The target is a signal transduction histidine kinase dimerisation/phosphoacceptor domain-containing protein from an Acidobacteriota bacterium.

Target sequence: MGTRDSSGGVNGGCSADFGEILRHEVNNPLTGILGNAEMLLAKRDYLPASAIERLETIAHLAVRLRETVRRLSSALELRLAG

Starting antibody Fv, with heavy (H:) and light (L:) chains each numbered sequentially: VH: QVQLVQSGAEVKKPGSSVKVSCKASGGSFSNDFLSWVRQAPGQGLEWMGGIDLDFQLANYAQKFQGRVTITADESTSTAYMELSSLRSEDTAVYYCAREELHEGTDTIDYWGRGTLVTVSS VL: DIQMTQSPSTLSASVGDRVTITCRASEGIIFFLAWYQQKPGKAPKLLIYKADKLLSGVPSRFSGSRSGTEFTLTISSLQPDDFATYYCQQEFSDPYTFGGGTKVEIK

Computed backbone of the complex, before any changes:
Amino acid sequence: MGTRDSSGGVNGGCSADFGEILRHEVNNPLTGILGNAEMLLAKRDYLPASAIERLETIAHLAVRLRETVRRLSSALELRLAG
Amino acid sequence: QVQLVQSGAEVKKPGSSVKVSCKASGGSFSNDFLSWVRQAPGQGLEWMGGIDLDFQLANYAQKFQGRVTITADESTSTAYMELSSLRSEDTAVYYCAREELHEGTDTIDYWGRGTLVTVSS
Amino acid sequence: DIQMTQSPSTLSASVGDRVTITCRASEGIIFFLAWYQQKPGKAPKLLIYKADKLLSGVPSRFSGSRSGTEFTLTISSLQPDDFATYYCQQEFSDPYTFGGGTKVEIK
């Protein structure tokens, strides 16, 4: 995805800003997902084992997605800078 | 059986660079992320950085940013860690390590035997 | 960076003792913590993943637990093979920091 300038072009200027925007836009909802999973897991004594396992999986997937996006953002910034 | 085979011990002078290799053989991995972890003599473990082998995407601990480069060659299943501007405090055993999926969670489970790098004048 | 404070740094124990090792994370890491065992001249070996899950093939005398940001590795009855150094590692956010280690020595 590129950022168009005022002339309608898609070249330049976008790589560092885009990578940071992508990380922030993905990290905000992922932080919410992780926070809600942790809040439920803090009350695990009131949850069935299967619910605990699903919440743990949700938390793992959220962390994995966060790290994947961070690595992809860094790679995209390098390619656009080059 | 999964194995990580590292290059041999090296003796380096301050200011030089070292490049350690780590070749994967046997088995299949559920995750393509490979980490480099070092341990100075008598000290603890220190995560330096890692690489996603499929995408060739590396990330580094801030302490090593600018001095470490992690790369991989998919055709030979070999990862490399290069540390530049060596100092005596870089004397350590350098491990490569790979993750495996355990009940939906990726955790480092396979370690190379380590490569001793000695930096001395 | 997430700091992992491991205690004690050294622990003297006898065969048969109950051994407890603690790691505290400087911020929340949920269950993203692993425990490793390392013997002199050897690479670390995974014991526990997901804070409290025992890796297949690891003896059942090892267990892990979590209370908030405090994580505990317990050896219920220490065996001769268990004299080693133990490390925790958080896997929540890079850099994936380790605790300083706990050396378990024979008394």
């Amino acid at each position: 995805m590129g950022t168009r300038d005022s002339s309608g072009g898609v070249n330049g200027g976008c790589s560092a800003d885009f990578g940071e925007i992508l990380r922030h836009e993905v990290n905000n909802p992922l932080t919410g997902i992780l926070g809600n999973a942790e809040m439920l897991l803090a009350k695990r004594d009131y949850l069935p084992a299967s619910a605990i396992e699903r919440l743990e999986t949700i938390a793992h997937l959220a962390v994995r997605l966060r790290e994947t996006v961070r690595r992809l953002s860094s790679a995209l910034e390098l390619r656009l800078a080059g | 059986q999964v194995q990580l085979v590292q290059s041999g011990a090296e003796v380096k002078k301050p200011g030089s660079s070292v490049k350690v290799s780590c070749k994967a053989s046997g088995g299949s991995f559920s995750n393509d992320f490979l980490s480099w972890v070092r341990q100075a003599p008598g000290q603890g473990l220190e995560w330096m950085g890692g690489i996603d082998l499929d995408f060739q995407l590396a990330n580094y601990a801030q302490k090593f940013q600018g001095r470490v480069t992690i790369t991989a060659d998919e055709s030979t299943s070999t990862a490399y860690m290069e540390l530049s501007s060596l100092r005596s405090e870089d004397t350590a055993v350098y491990y490569c390590a790979r993750e495996e999926l355990h009940e939906g969670t990726d955790t480092i489970d396979y370690w190379g035997r380590g490569t001793l790098v000695t930096v001395s004048s | 960076d997430i700091q992992m404070t491991q205690s004690p740094s050294t622990l003297s124990a006898s065969v048969g003792d109950r051994v407890t090792i603690t790691c505290r994370a400087s911020e929340g890491i949920i269950f993203f913590l692993a425990w490793y065992q390392q013997k002199p001249g050897k690479a670390p070996k995974l014991l526990i993943y997901k804070a409290d899950k025992l890796l297949s093939g690891v003896p059942s005398r090892f267990s892990g637990s979590r209370s908030g940001t405090e994580f505990t590795l317990t050896i219920s009855s220490l065996q001769p093979d268990d004299f080693a150094t133990y490390y925790c590692q958080q896997e929540f956010s890079d850099p994936y920091t380790f605790g300083g280690g706990t050396k378990v020595e024979i008394k």

All structures and binding effects here are computed predictions, not measurements.

## Variant 1

Problem: Does binding get better or worse with H:Leu57 to Phe in CDR-H2?

Solution: Worse, the prediction says, so the starting design remains the parent, the best design so far. Both side chains pack against target Arg71, Leu72 and Ala75. The variant even adds a salt bridge from H:Asp52 to target Arg71 and contact between H:Phe55 and target Leu72, so the contacts do not explain the decline.

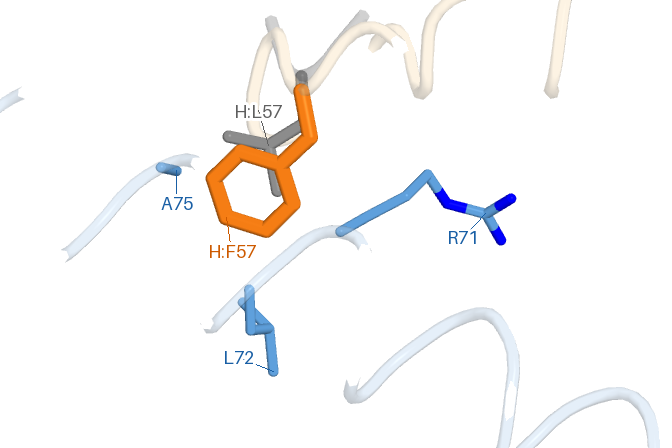
H:Leu57 to Phe beside target Arg71, Leu72 and Ala75, with the old side chain gray, the new one orange and target residues blue. Here and below, any dashes link polar atoms that lie close in one sampled model; the text goes by what most predictions agree on, which may be fewer bonds.

## Variant 2

Problem: With L:Ser93 to Tyr in CDR-L3, would the complex be more or less stable?

Solution: About equally stable, as modelled, and the parent stays. Serine only grazes target Arg66 and Glu67. Tyrosine rests against Arg66, but contact with this flexible side chain apparently adds little.

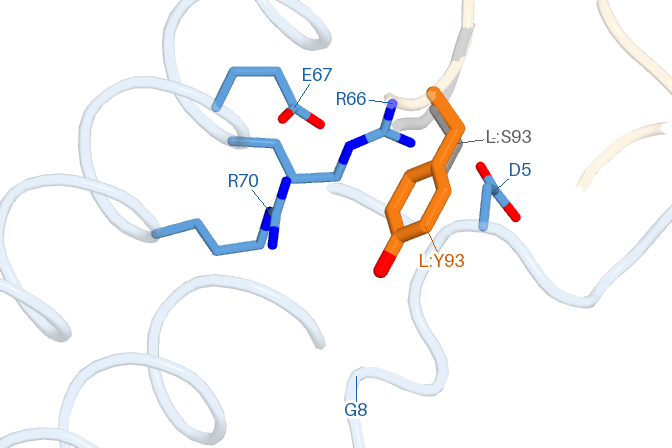
L:Ser93 to Tyr near target Arg66, Glu67 and Arg70.

## Variant 3

Problem: Would H:Asp106 to Tyr in CDR-H3, together with L:Phe92 to Trp in CDR-L3, hurt the binder's grip?

Solution: Yes, predicted binding weakens greatly, and both are dropped. In the parent, H:Asp106 lies against target His60 and forms a salt bridge with Arg64. L:Phe92 packs on target Leu34 and Val63 and makes a backbone hydrogen bond to Arg66. The variant cannot be placed reliably, and either the lost charge or the larger ring could be responsible.

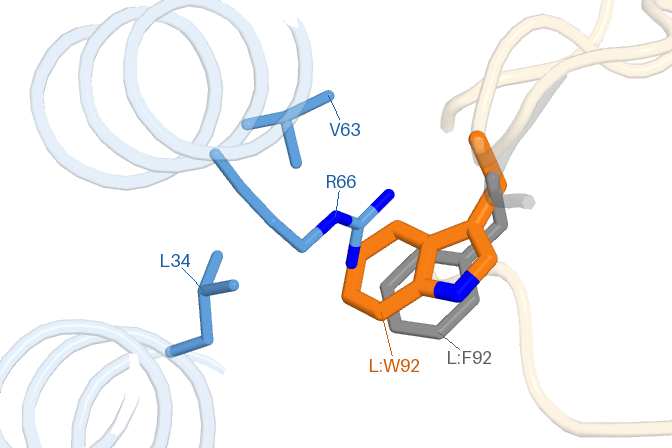
L:Phe92 to Trp with target Leu34, Val63 and Arg66.

## Variant 4

Problem: Is L:Phe32 to Met in CDR-L1, with L:Asp94 to Lys in CDR-L3, worth synthesizing for tighter binding?

Solution: No, it is predicted to bind far worse, so the parent stands. L:Phe32 covers target Ala59, His60 and Val63, while L:Asp94 pairs with target Arg70 despite sitting near the like-charged Glu67. No dependable bound structure emerges. Losing the flat ring and putting a positive charge near Arg70 are both plausible causes.

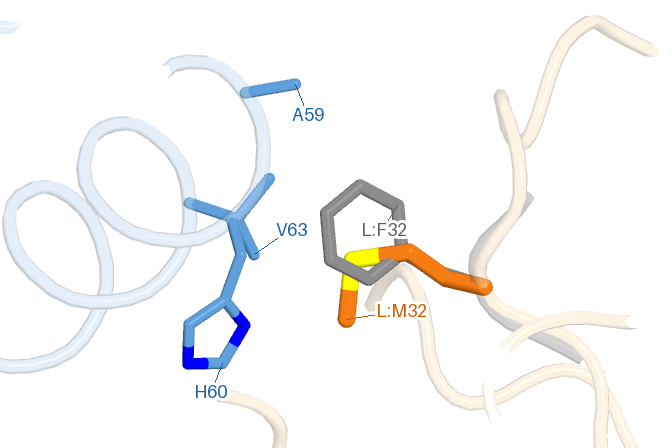
L:Phe32 to Met with target Ala59, His60 and Val63.

## Variant 5

Problem: Consider H:Asp106 to Tyr with L:Phe92 to Leu. Does the pair raise, lower or preserve binding?

Solution: It lowers predicted binding sharply and is discarded. The model finds no convincing arrangement. Leucine is hydrophobic but may not cover target Leu34 and Val63 as phenylalanine does. As in variant 3, however, the salt bridge to target Arg64 is also removed, leaving the cause open.

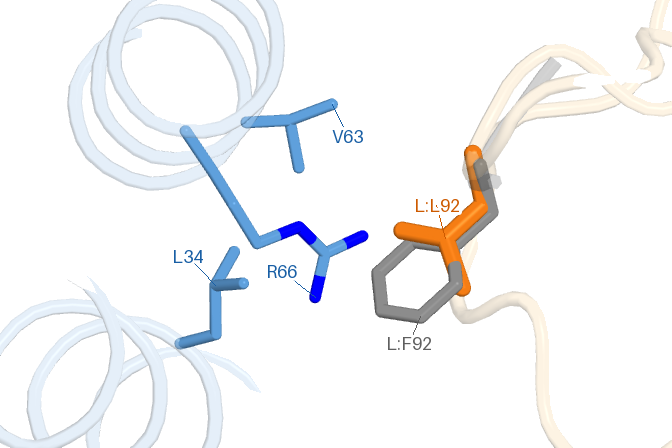
L:Phe92 to Leu with target Leu34, Val63 and Arg66.

## Variant 6

Problem: Does binding get better or worse with L:Phe31 to Lys in CDR-L1?

Solution: Far worse, by prediction, and the parent is kept. The phenylalanine sits against target Leu41, Glu56 and Ala59, and with lysine the binding position becomes uncertain. Although Glu56 offers an opposite charge, this single replacement suggests that the patch needs nonpolar coverage more.

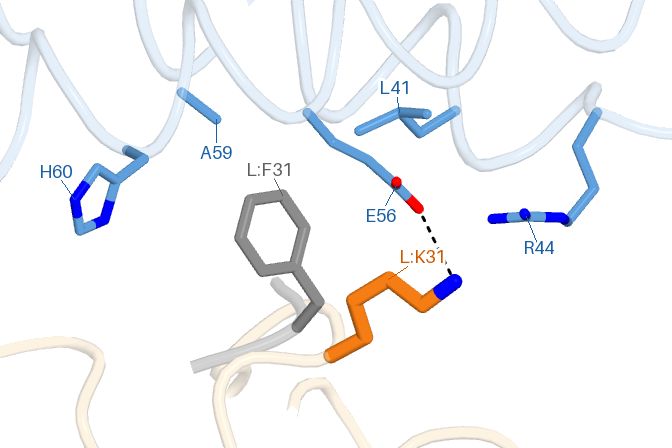
L:Phe31 to Lys with target Leu41, Arg44, Glu56 and Ala59.

## Variant 7

Problem: If H:Leu57 to Tyr and L:Phe32 to Tyr went into the binder, would the complex be more or less stable?

Solution: Much less stable, as computed, so neither is retained. No trustworthy model shows what becomes of the packing on target Arg71, Leu72 and Ala75, or on Ala59, His60 and Val63. A ring at H:57 already fares poorly in variant 1, and a hydroxyl at L:32 may be hard to bury, but their effects cannot be separated.

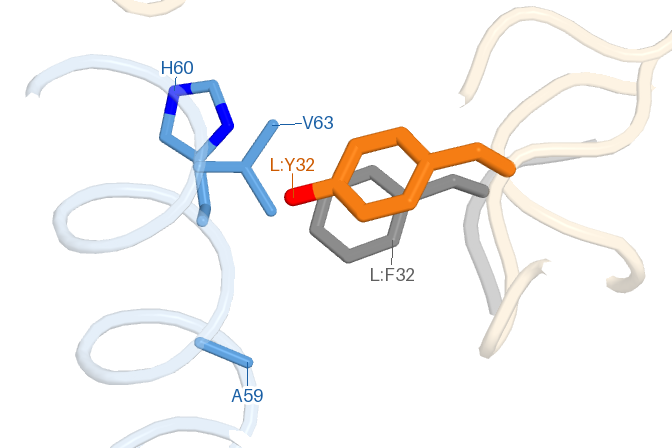
L:Phe32 to Tyr with target Ala59, His60 and Val63.

## Variant 8

Problem: Would H:Asp106 to Tyr, with L:Glu91 to Met in CDR-L3, hurt the binder's grip?

Solution: No, predicted binding holds steady, and the parent stays. Tyrosine keeps contact with target His60 and trades the Arg64 salt bridge for packing. Either residue at L:91 merely brushes target Val63. Elsewhere, H:Phe55 meets target Thr68 and L:Asp94 gains a backbone hydrogen bond to target Glu67, while L:Lys50 stops packing on target Glu56.

Since H:Tyr106 is tolerated here, the L:Phe92 replacements become the likelier cause in variants 3 and 5, though L:Met91 could be compensating.

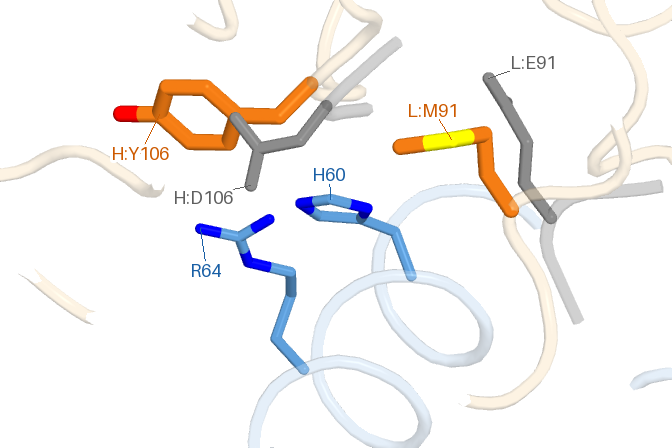
H:Asp106 to Tyr and L:Glu91 to Met, with target His60 and Arg64.

## Variant 9

Problem: Is H:Asp52 to Glu with H:Asn59 to Glu, both in CDR-H2, worth synthesizing for tighter binding?

Solution: Probably not; predicted binding is about unchanged, and neither is adopted. Both original residues skim target Arg71. H:Glu59 now packs against it, but neither glutamate forms a salt bridge, which may be why the added charge brings no gain. L:Lys50 again loses its packing on target Glu56.

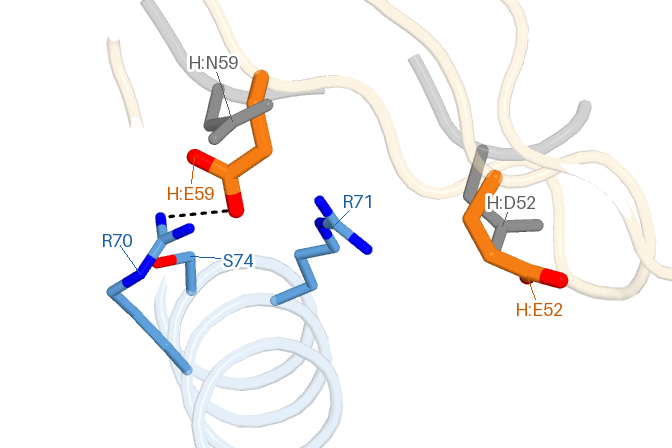
H:Asn59 to Glu and H:Asp52 to Glu near target Arg70, Arg71 and Ser74.

## Variant 10

Problem: Consider L:Phe92 to Tyr. Does it raise, lower or preserve binding?

Solution: It preserves predicted binding, leaving the parent in place. Tyrosine retains the contacts with target Leu34 and Val63 and the backbone hydrogen bond to Arg66, and also leans on Arg66. The shared six-membered ring seems to be what fits here.

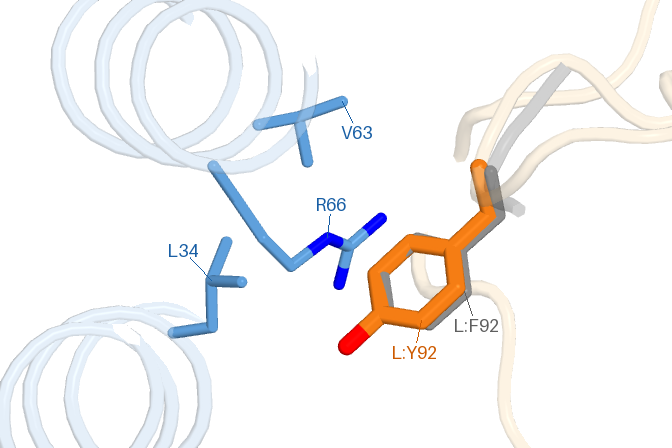
L:Phe92 to Tyr with target Leu34, Val63 and Arg66.

## Variant 11

Problem: Does binding get better or worse with H:His102 to Lys in CDR-H3 and L:Tyr96 to Ile in CDR-L3?

Solution: Better, the prediction says, and this variant becomes the parent. Neither residue at H:102 touches the target consistently. L:Ile96 does not either, giving up the tyrosine's hydrogen bond to target Glu67. Nearby, H:Leu101 gains packing on target His60, and L:Asp94 settles against Glu67 while losing its salt bridge with target Arg70. The benefit may come indirectly from loop adjustment, and neither replacement can be credited alone.

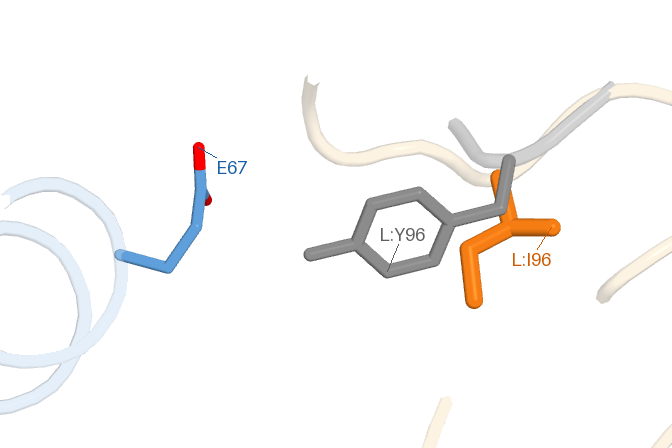
L:Tyr96 to Ile near target Glu67.

## Variant 12

Problem: With H:Asn59 to Tyr and L:Phe32 to Trp, would the complex be more or less stable?

Solution: Far less stable, as modelled, and both are set aside. In the new parent, H:Asn59 rests on target Arg71, and L:Phe32 still covers target Ala59, His60 and Val63. The variant has no reliable binding geometry. Either larger side chain could crowd the target's helix.

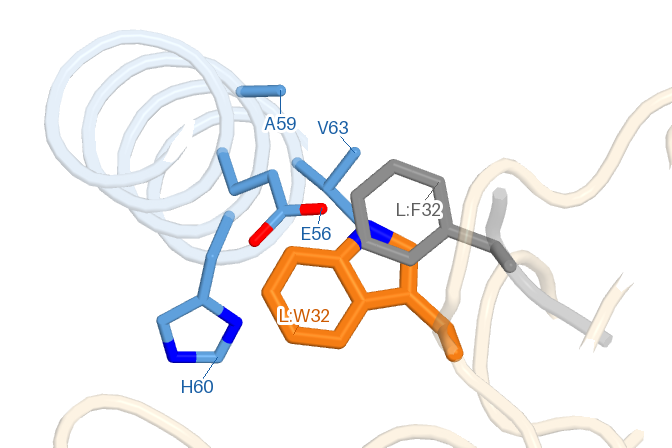
L:Phe32 to Trp with target Glu56, Ala59, His60 and Val63.

## Variant 13

Problem: Would L:Phe32 to Lys with L:Phe92 to Tyr hurt the binder's grip?

Solution: Yes, predicted binding weakens, so the parent is unchanged. Lysine hydrogen-bonds to target His60 but loses the ring's packing on Ala59, His60 and Val63. L:Tyr92 keeps its hold on target Val63 and Arg66 and adds a hydrogen bond to Arg66, but leaves Leu34. H:Leu101 parts from target His60 and L:Ile30 from Leu34, while L:Lys53 replaces L:Lys50 in the salt bridge with target Glu56.

Because L:Tyr92 alone is neutral in the earlier parent, L:Lys32 is the likelier cause. The new polar contacts apparently cannot repay the lost packing.

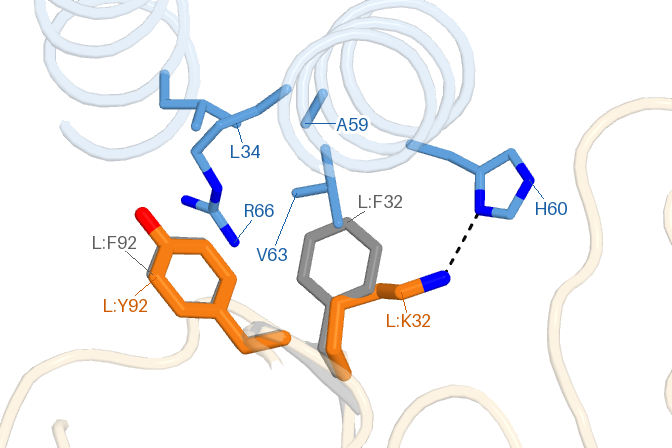
L:Phe92 to Tyr and L:Phe32 to Lys with target Leu34, Ala59, His60, Val63 and Arg66.

## Variant 14

Problem: Is H:Asp106 to Ser with L:Phe32 to Tyr worth synthesizing for tighter binding?

Solution: No, it is expected to bind much worse and is not kept. Its placement on the target is unresolved. Both original residues touch target His60, and serine cannot form the salt bridge to Arg64. The resemblance to variant 7 casts suspicion on L:Tyr32 without isolating it.

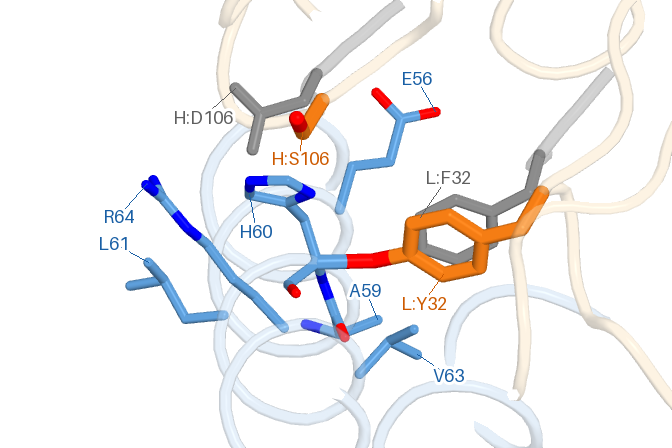
L:Phe32 to Tyr and H:Asp106 to Ser with target Ala59, His60, Val63 and Arg64.

## Variant 15

Problem: Consider L:Ile30 to Met in CDR-L1. Does it raise, lower or preserve binding?

Solution: It raises predicted binding, giving a new parent. Both residues pack on target Leu34 and Glu38, so the contacts alone do not explain the gain. Methionine's longer, unbranched side chain may fit the same surface more snugly.

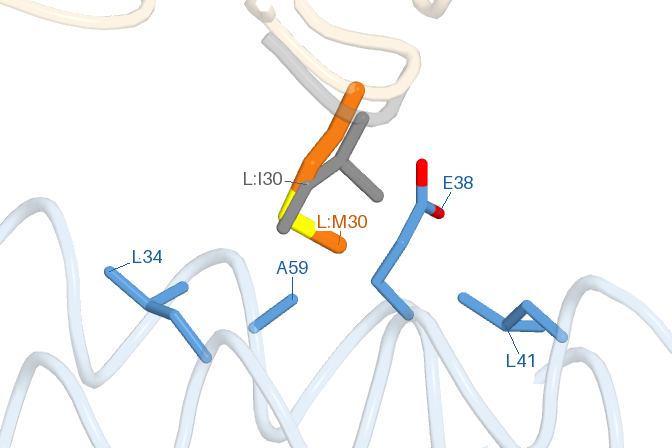
L:Ile30 to Met with target Leu34, Glu38, Leu41 and Ala59.

## Variant 16

Problem: Does binding get better or worse with L:Met30 to Phe and L:Phe92 to Gln?

Solution: Far worse, by prediction, and the parent stands. Both original residues lie against target Leu34, and the variant yields no credible complex. A rigid ring may fit poorly at L:30, or polar glutamine may fail to cover target Leu34 and Val63, or both.

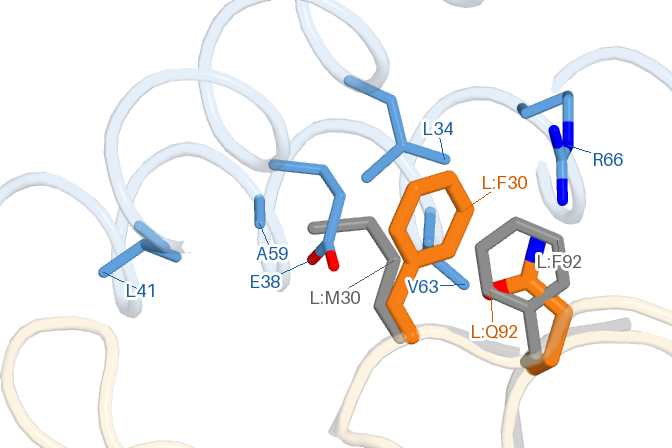
L:Met30 to Phe and L:Phe92 to Gln with target Leu34, Glu38, Val63 and Arg66.

## What the predictions favor

The best design is variant 15, carrying H:His102 to Lys, L:Tyr96 to Ile and L:Ile30 to Met. It is predicted to bind far better than the start, with moderate confidence in its modelled interface.

Final sequence: VH: QVQLVQSGAEVKKPGSSVKVSCKASGGSFSNDFLSWVRQAPGQGLEWMGGIDLDFQLANYAQKFQGRVTITADESTSTAYMELSSLRSEDTAVYYCAREELKEGTDTIDYWGRGTLVTVSS VL: DIQMTQSPSTLSASVGDRVTITCRASEGIMFFLAWYQQKPGKAPKLLIYKADKLLSGVPSRFSGSRSGTEFTLTISSLQPDDFATYYCQQEFSDPITFGGGTKVEIK

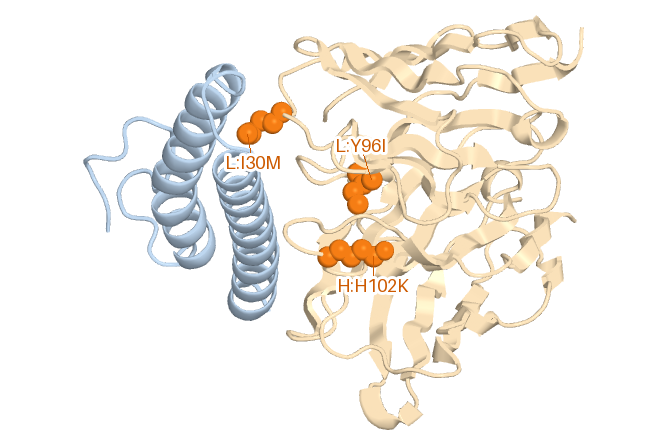
The final complex, with the target pale blue, the binder pale orange and side chains that differ from the start as orange spheres.

The predictions favor nonpolar coverage of the target's helices: phenylalanine at L:31 against Leu41 and Ala59, phenylalanine at L:32 against Ala59, His60 and Val63, phenylalanine or tyrosine at L:92 against Leu34 and Val63, and methionine at L:30 against Leu34 and Glu38. H:Leu101 adds packing on target His60, and leucine suits H:57, beside target Arg71 and Leu72.

Around this core, the final model pairs H:Asp52 and L:Asp94 with target Arg71, H:Asp106 with target Arg64, L:Lys50 with target Glu56, and framework L:Arg66 with target Glu38. Not every polar contact appears essential: the Arg64 bridge is lost in a neutral variant, and L:Tyr96's hydrogen bond in an improved one.

The predictions argue against lysine at L:31 and aromatic rings at H:57. They also discourage replacing L:Phe32, or putting tryptophan, leucine or glutamine at L:92, although that evidence comes entirely from paired replacements.